A histidine on a loop marked one side of the binding site on the target, a gamma-butyrobetaine hydroxylase-like N-terminal domain-containing protein. Along another side ran a strand in which leucines alternated with charged residues. The starting binder was a 75-residue miniprotein.

Target sequence: MSAAPLVPTELRLRRAERRLEVAWPDGVRHSLPAEYLRAESPSAEVQGHGPGQKKLVSGRRHVGIMALEPVGHYAVRILFDDLHDTGIYSWTVLRRMGEEQEAWWPAYEAELASKGLSRDPSARPDRAEAGGACKTNGCG

Starting binder sequence: EEEKLEELERLVEELKKRAKEEGGVLMAFYDEDAGTLYFMLEFPSEIYLRLIKVDGNFKEKIEEAFNEYIKKAKQ

Predicted structure:
């Protein structure tokens, strides 16, 4: 890990499957759901400014990826169809997400459950206050 | 090096035209510091992004990637 960081050989976005597939030069391949990428976005909007400030993203079971934009030689920016576009995924971050997927995904699901939140978008008005961006529906 | 970059640009422009004929959009970005071409081919159902080292057989590698993705997109 202290050697030069791995750079992926290929990224493939499968829109219908809502998955980003990543191939690495050491032969490892990862298949990363868009929802997982969205929930673990490295954006400050999600991660906050310090430990314990990470926002729990919910309601994104069906989120898709609209675009990929290379950033220099070290990252890709991902535009999601919920218009979240501030996450810049370095190759190191993508590699880590792939390696941690089996641990982080169940932990995410458990955290949603512990807070009465769901991966599903709210379809009922009486649940809008539980899942949403701001506390009031009038915030838009 | 300048000659190699000019050849790369010409190849990319030809592939952009061929991509449009096949219903896709090709975008390419060359990172000189890494010697790497970011080769992105977008179709309505999929986006393919490959990072191709621009070395002695770069034209063959780029054309093979392009043809592979065109075939996959038609499936």
């Amino acid at each position: 890990m202290s050697a030069a960081p791995l750079v992926p050989t290929e990224l493939r976005l499968r829109r219908a499957e809502r998955r980003l597939e990543v191939a690495w030069p050491d032969g490892v391949r990862h298949s990363l759901p868009a929802e997982y990428l969205r929930a673990e976005s490295p954006s400050a909007e999600v991660q906050g400014h310090g430990p314990g400030q990470k926002k729990l993203v919910s309601g994104r079971r069906h989120v898709g990826i609209m675009a990929l934009e290379p950033v220099g030689h070290y990252a890709v920016r991902i535009l999601f169809d919920d218009l979240h576009d501030t996450g810049i995924y370095s190759w190191t971050v993508l590699r880590r997400m792939g390696e941690e997927q089996e641990a982080w995904w169940p932990a995410y699901e458990a955290e949603l459950a512990s807070k009465g939140l769901s991966r599903d978008p709210s379809a009922r008005p009486d649940r809008a206050e539980a899942g949403g961006a701001c506390k009031t529906n009038g915030c838009g | 090096e300048e000659e190699k970059l000019e050849e790369l640009e010409r190849l990319v422009e030809e592939l952009k035209k061929r991509a449009k004929e096949e219903g896709g959009v090709l975008m390419a970005f060359y990172d000189e510091d890494a010697g790497t071409l970011y080769f992105m081919l977008e179709f309505p159902s999929e986006i393919y992004l490959r990072l191709i080292k621009v070395d002695g057989n770069f034209k063959e590698k780029i054309e093979e990637a392009f043809n592979e993705y065109i075939k996959k997109a038609k499936q």

The structures and outcomes that follow were predicted by a model and, though plausible, have not been checked by experiment.

The binder's third strand paired, backbone to backbone, with target T9, L11 and L13, while its first two strands met the target's G72 and H73. Each variant was built on, and compared with, the best design so far, called the working design.

Variant 1 combined E42→K and L51→K. Binder E42, on the second strand, had formed a salt bridge with target R15, and L51, on the third, a backbone hydrogen bond with target T9. The variant ranked far worse and could not be placed reliably on the target. A lysine facing an arginine would probably be repelled, although either replacement could have done the damage.

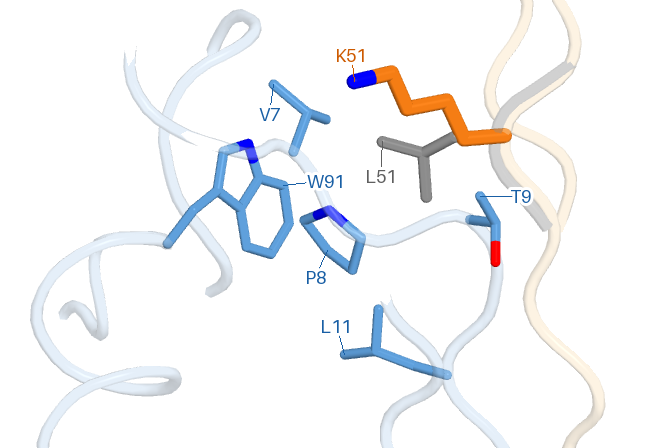
L51→K is laid onto the earlier design's pose, with the old side chain gray, the new one orange, and target V7, P8, T9, L11 and W91 blue. Here and below, any dashes link polar atoms that lie close in one sampled model; the text follows the consensus of the predictions, so the two can differ.

Variant 2 carried D31→M and F43→I. D31, on the first strand, had rested against target H73 and hydrogen-bonded to it, whereas F43, on the second, only grazed target R15. This was expected to be a weaker binder. Its position on the target was uncertain, so no contacts could explain the loss.

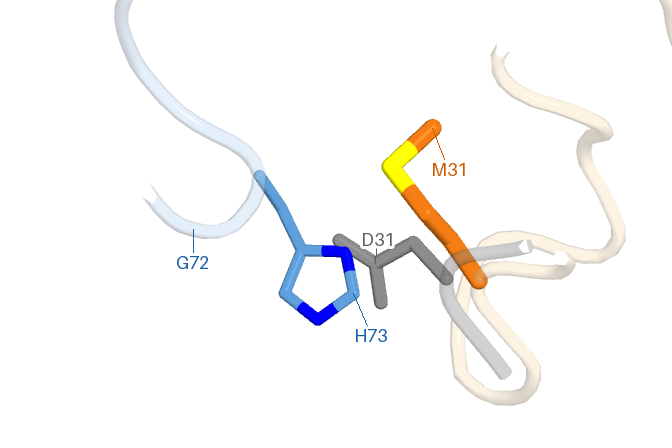
D31→M is shown beside target G72 and H73.

Variant 3 altered the first strand with F29→H and D31→N, where the old residues had touched target G72 and H73, respectively. It ranked about level with the working design. H29 had no lasting partner, N31 lay against H73 without the hydrogen bond, and binder M40 lost its packing with target L68. These lost contacts apparently mattered little.

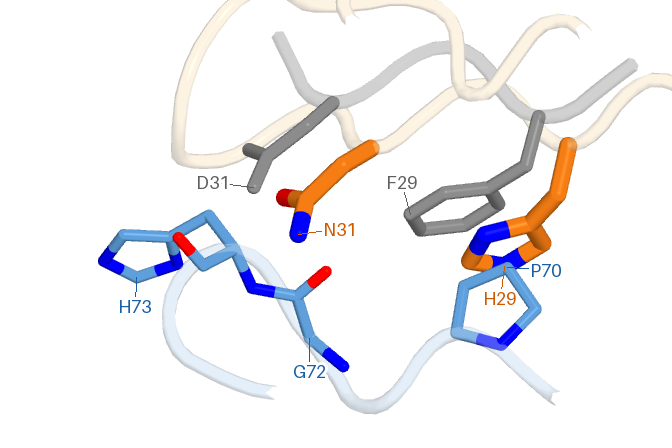
D31→N and F29→H appear with target P70, G72 and H73.

In variant 4, E46→K and L51→I changed the third strand, where E46 had formed salt bridges with target R12 and R14, and L51 had paired with target T9. It scored far below the working design, and no dependable binding arrangement emerged. Positive charge beside the arginines was a plausible cause, though it was not tested alone.

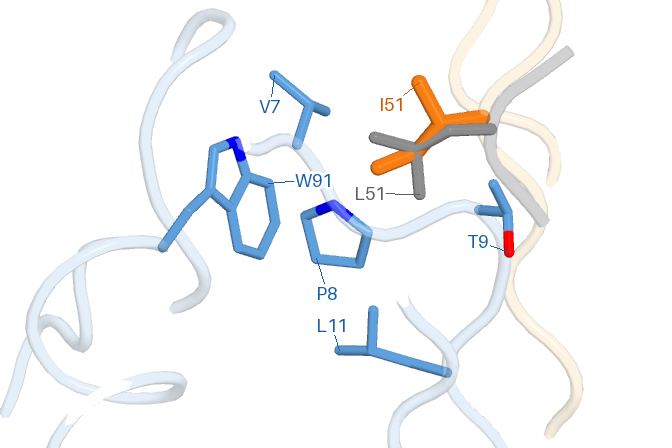
L51→I is shown with target V7, P8, T9, L11 and W91.

Variant 5 introduced E42→D, shortening the partner of target R15, and Y48→L, removing a third-strand ring that had lain against target R12. Predicted affinity hardly moved. D42 kept the salt bridge and L48 touched target E10 and R12, so the smaller residues seemed to do similar work.

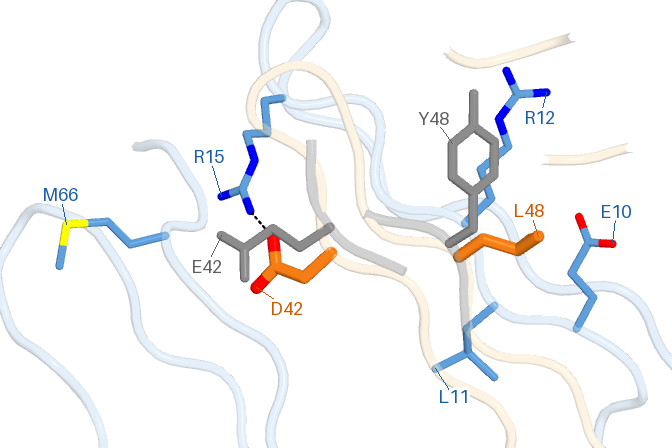
Y48→L and E42→D appear with target E10, L11, R12, R15 and M66.

Variant 6 replaced two tyrosines, through Y38→F and Y69→I. On the second strand, Y38 had contacted target P70, H73 and W91 and hydrogen-bonded to the backbone of G72 and H73. On the second helix, Y69 had touched and hydrogen-bonded to target E10. The variant ranked far better and became the working design.

F38 lay against target P70, G72 and H73, while I69 scarcely reached E10. Binder K72, previously near the like charge of target R12, now formed a salt bridge with E10. Binder R50 also settled against E10 and binder Y48 hydrogen-bonded to R12, although L51 lost its backbone bond to target T9. Phenylalanine may have avoided the cost of burying a hydroxyl, or isoleucine may have made room around E10, but the two effects were not separated.

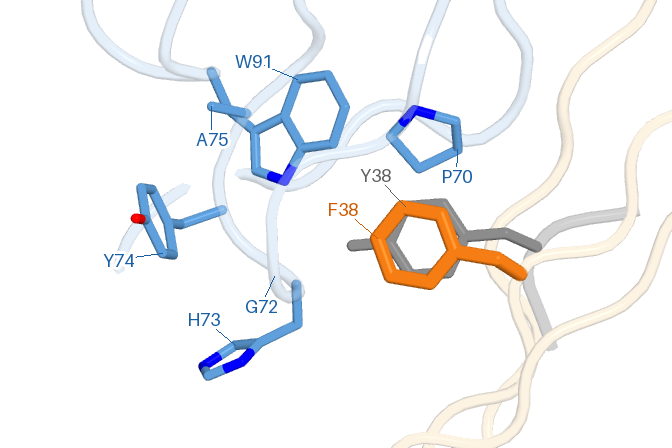
Y38→F is shown among target P70, G72, H73 and W91.

Variant 7 brought D31→S, at the hydrogen bond to target H73, and F43→Q, at the fringe of target R15. The pair was expected to reduce affinity greatly. S31 still touched H73, without the bond, and Q43 remained marginal. Since variant 3 had tolerated losing that bond, suspicion fell on the loss of F43, which may have supported the binder's own fold.

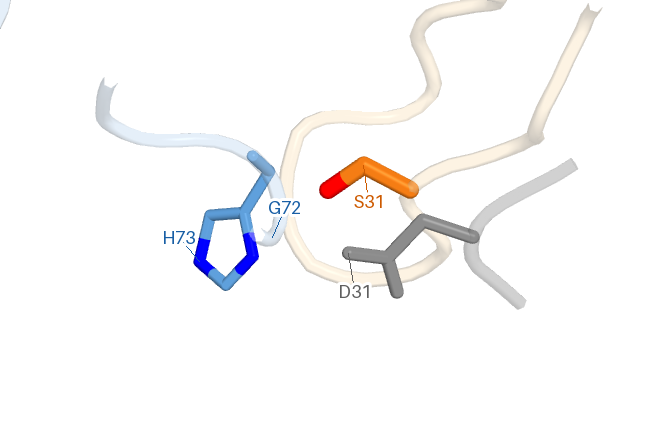
D31→S appears beside target G72 and H73.

Variant 8 joined M40→Q to L51→I. M40, on the second strand, had only skimmed target L68 and P70, while L51 rested on target V7 and W91. The variant scored above the working design and took its place. Q40 stayed peripheral, but I51 added contact with target P8 and restored the backbone bond to T9, even as binder I47 lost contact with target L68. Beta-branched residues favor strands, which could explain the gain, although Q40 may have contributed. The result also pointed to E46→K as the likelier problem in variant 4.

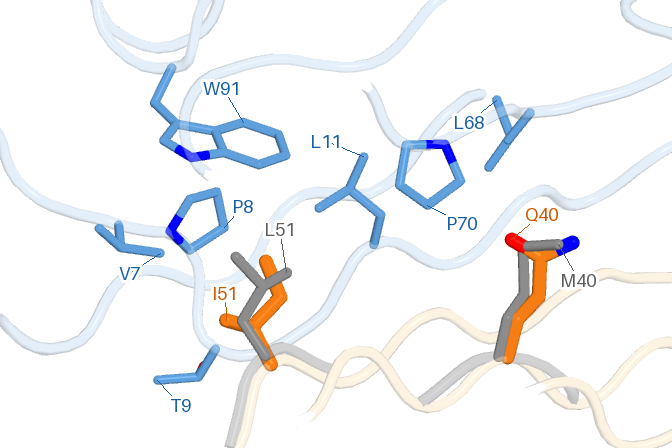
L51→I and M40→Q are shown with target V7, P8, T9, L68, P70 and W91.

Variant 9 made the conservative replacements E42→D and Y48→F, at the salt bridge to target R15 and the hydrogen bond to target R12. Its rank was essentially unchanged. The bridge survived and F48 still lay against R12, suggesting that the hydroxyl was dispensable.

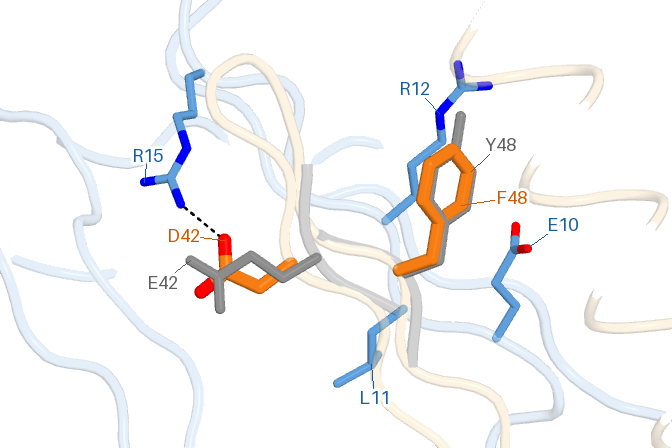
Y48→F and E42→D appear with target E10, L11, R12 and R15.

Variant 10 added charges through F29→R and Q40→D. F29 by now had no persistent target contact, and Q40 only brushed target L68 and P70. Expected to be a stronger binder, this variant became the working design. R29 just reached P70, D40 just reached L68, and binder E42 lost its salt bridge to target R15. These contacts did not explain the improvement.

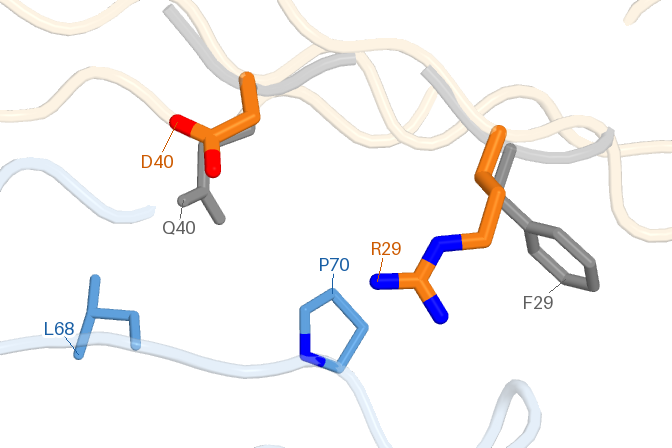
Q40→D and F29→R are shown near target L68 and P70.

In variant 11, R50→K changed the third-strand residue salt-bridged to target E10, and F66→Y changed a second-helix residue outside the interface. It scored about the same as the working design. K50 preserved both the packing and the bridge, so either positive side chain seemed adequate.

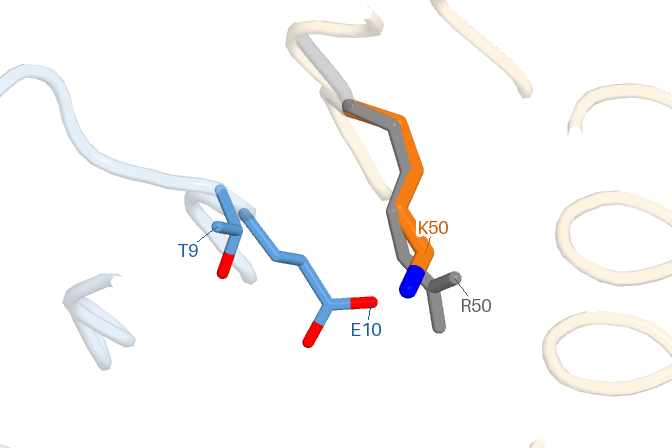
R50→K appears with target T9 and E10.

Variant 12 paired E9→R, at a first-helix position with no target partner, with D40→Q, at the edge of target L68. No appreciable change in affinity was expected. R9 remained out of contact, and Q40 hydrogen-bonded to the L68 backbone, perhaps merely replacing a bond to water.

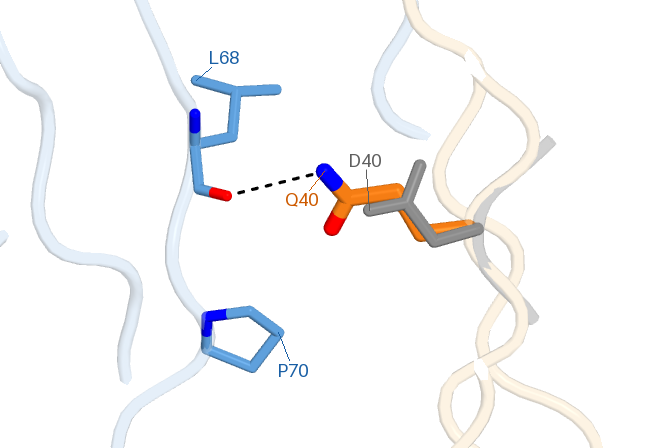
D40→Q is shown beside target L68 and P70.

Variant 13 combined D40→Q and R50→K, whose old residues had grazed target L68 and bridged to target E10. It ranked alongside the working design. Q40 bonded to the L68 backbone and K50 held the bridge, consistent with some latitude at both positions.

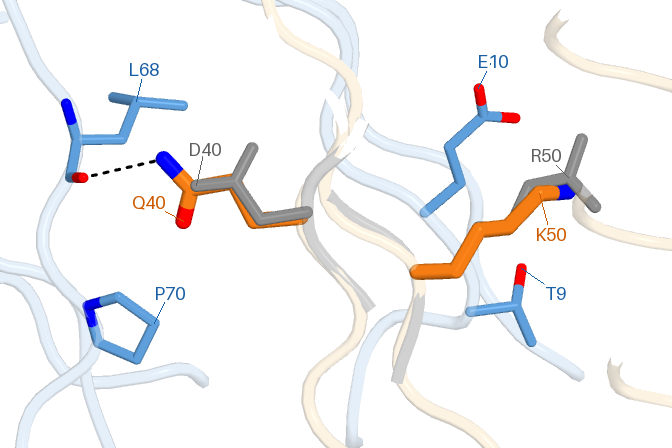
R50→K and D40→Q appear with target T9, E10, L68 and P70.

Variant 14 placed L8→F in the binder's first helix and A73→G in its second, neither at a position in regular contact with the target. It ranked worse. The new residues made no lasting contact either, so the cause may have lain within the binder: glycine tends to destabilize helices, and phenylalanine can crowd a space shaped for leucine.

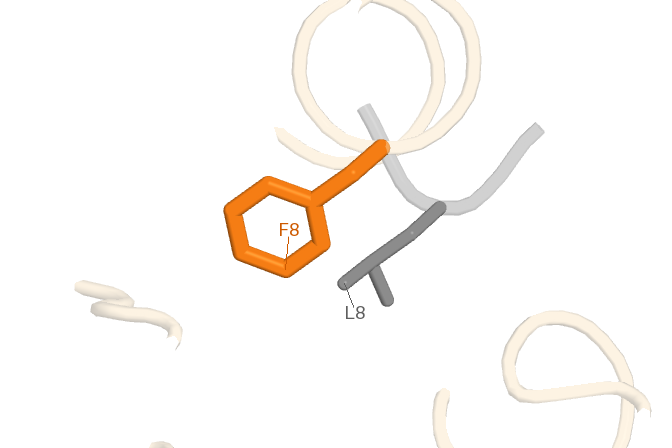
L8→F is shown with no target residue close enough to draw.

Variant 15 carried T36→I and D40→Q on the second strand, where T36 had lacked a target partner and D40 had skimmed target L68. It scored roughly level with the working design. I36 stayed out of the interface, and neither the Q40 bond to the L68 backbone nor a renewed contact between binder F38 and target G72 brought an evident benefit.

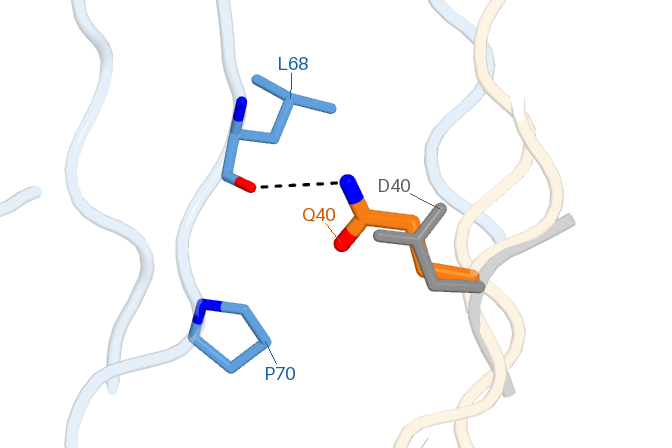
D40→Q appears near target L68 and P70.

Variant 16 introduced F38→M and E42→Y. The F38 ring had lain against target P70 and H73, while E42 scarcely reached target R15. A much weaker binder was expected. M38 kept those partners and Y42 hydrogen-bonded to the backbone of target L68, but binder A34 and L49 lost contact with H73 and P70, respectively. A flexible chain may have supported this patch less well than a flat ring, though the bulky Y42 could also have been responsible.

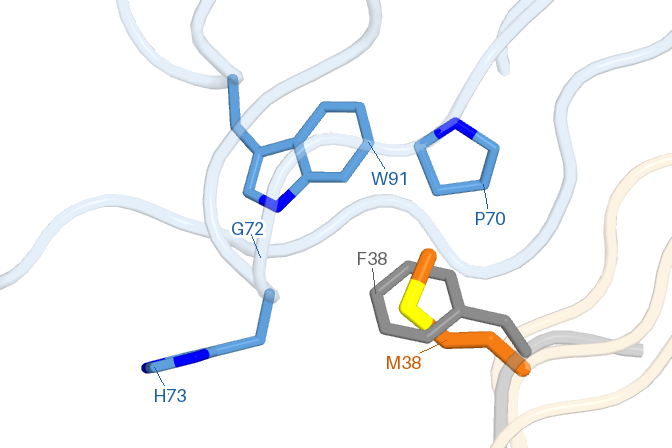
F38→M is shown among target P70, G72, H73 and W91.

Variant 17 reversed a first-helix charge outside the interface with R10→E and applied R50→K at the bridge to target E10. The ranking barely shifted. The new glutamate found no target partner, and K50 again maintained the bridge, probably leaving the interface much as it was.

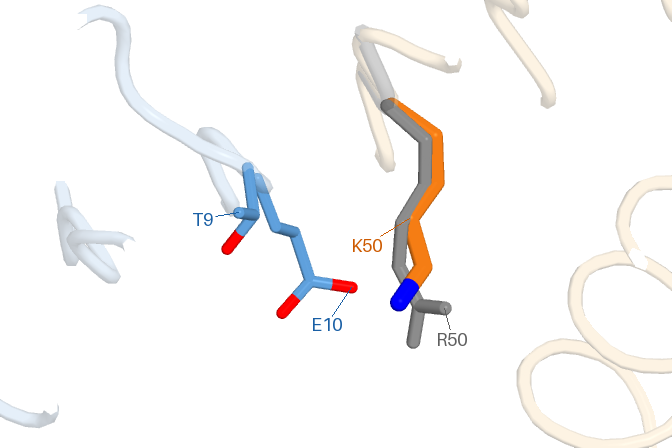
R50→K is shown beside target T9 and E10.

Variant 18 combined S45→D with I51→V. S45, in a loop, had shared a backbone hydrogen bond with target R15, and I51 had nestled against target V7, P8 and W91. The replacements were expected to reduce affinity. Both positions kept their backbone bonds, but V51 no longer reached P8 or W91, and binder D31 lost contact with target H73. Valine was probably too short for this hydrophobic patch, although an effect of D45 could not be excluded.

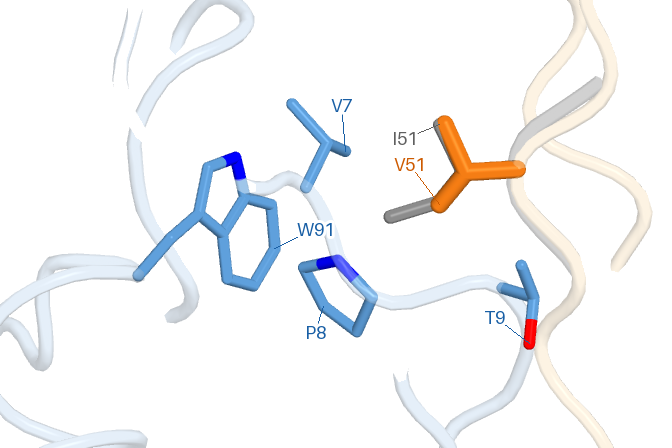
I51→V appears with target V7, P8, T9 and W91.

The best design overall was variant 10, which ranked far better than the start and had a confidently modelled interface. It differed from the start by F29→R, Y38→F, M40→D, L51→I and Y69→I.

Final binder sequence: EEEKLEELERLVEELKKRAKEEGGVLMARYDEDAGTLFFDLEFPSEIYLRIIKVDGNFKEKIEEAFNEIIKKAKQ

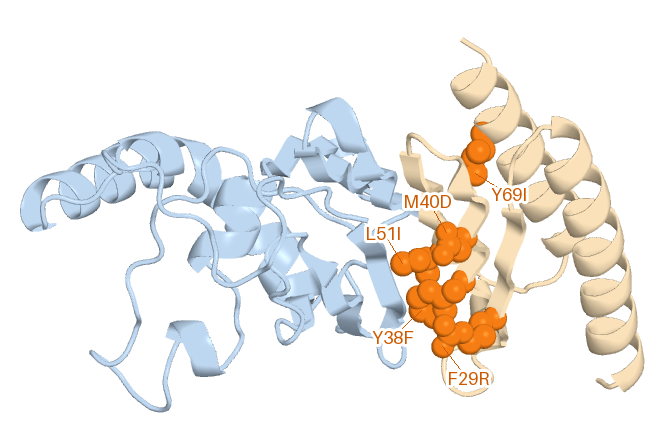
The whole final complex is shown with the target pale blue, the binder pale orange, and side chains that differ from the start as orange spheres.

The predictions favored a binder whose residues 45, 47, 49 and 51 paired with the backbone of target R15, L13, L11 and T9. Hydrophobic side chains at 47, 49 and 51 accompanied this pairing, with isoleucine at 51 reaching target V7, P8 and W91. The favored charges complemented the target's: an acid at 46 for R12, and arginine or lysine at 50, together with K72, for E10. Phenylalanine at 38, against target P70 and H73, was favored in combination with isoleucine at 69.

Binder position 48 accepted tyrosine, phenylalanine or leucine, and position 40 aspartate or glutamine, while arginine at 29 accompanied an unexplained gain. Because replacements came in pairs, the warnings remained inferences. The predictions argued against lysine at 42 or 46 facing the target's arginines, a charged or smaller residue at 51, loss of the rings at 38 or 43, and helix replacements likely to unsettle the binder's fold.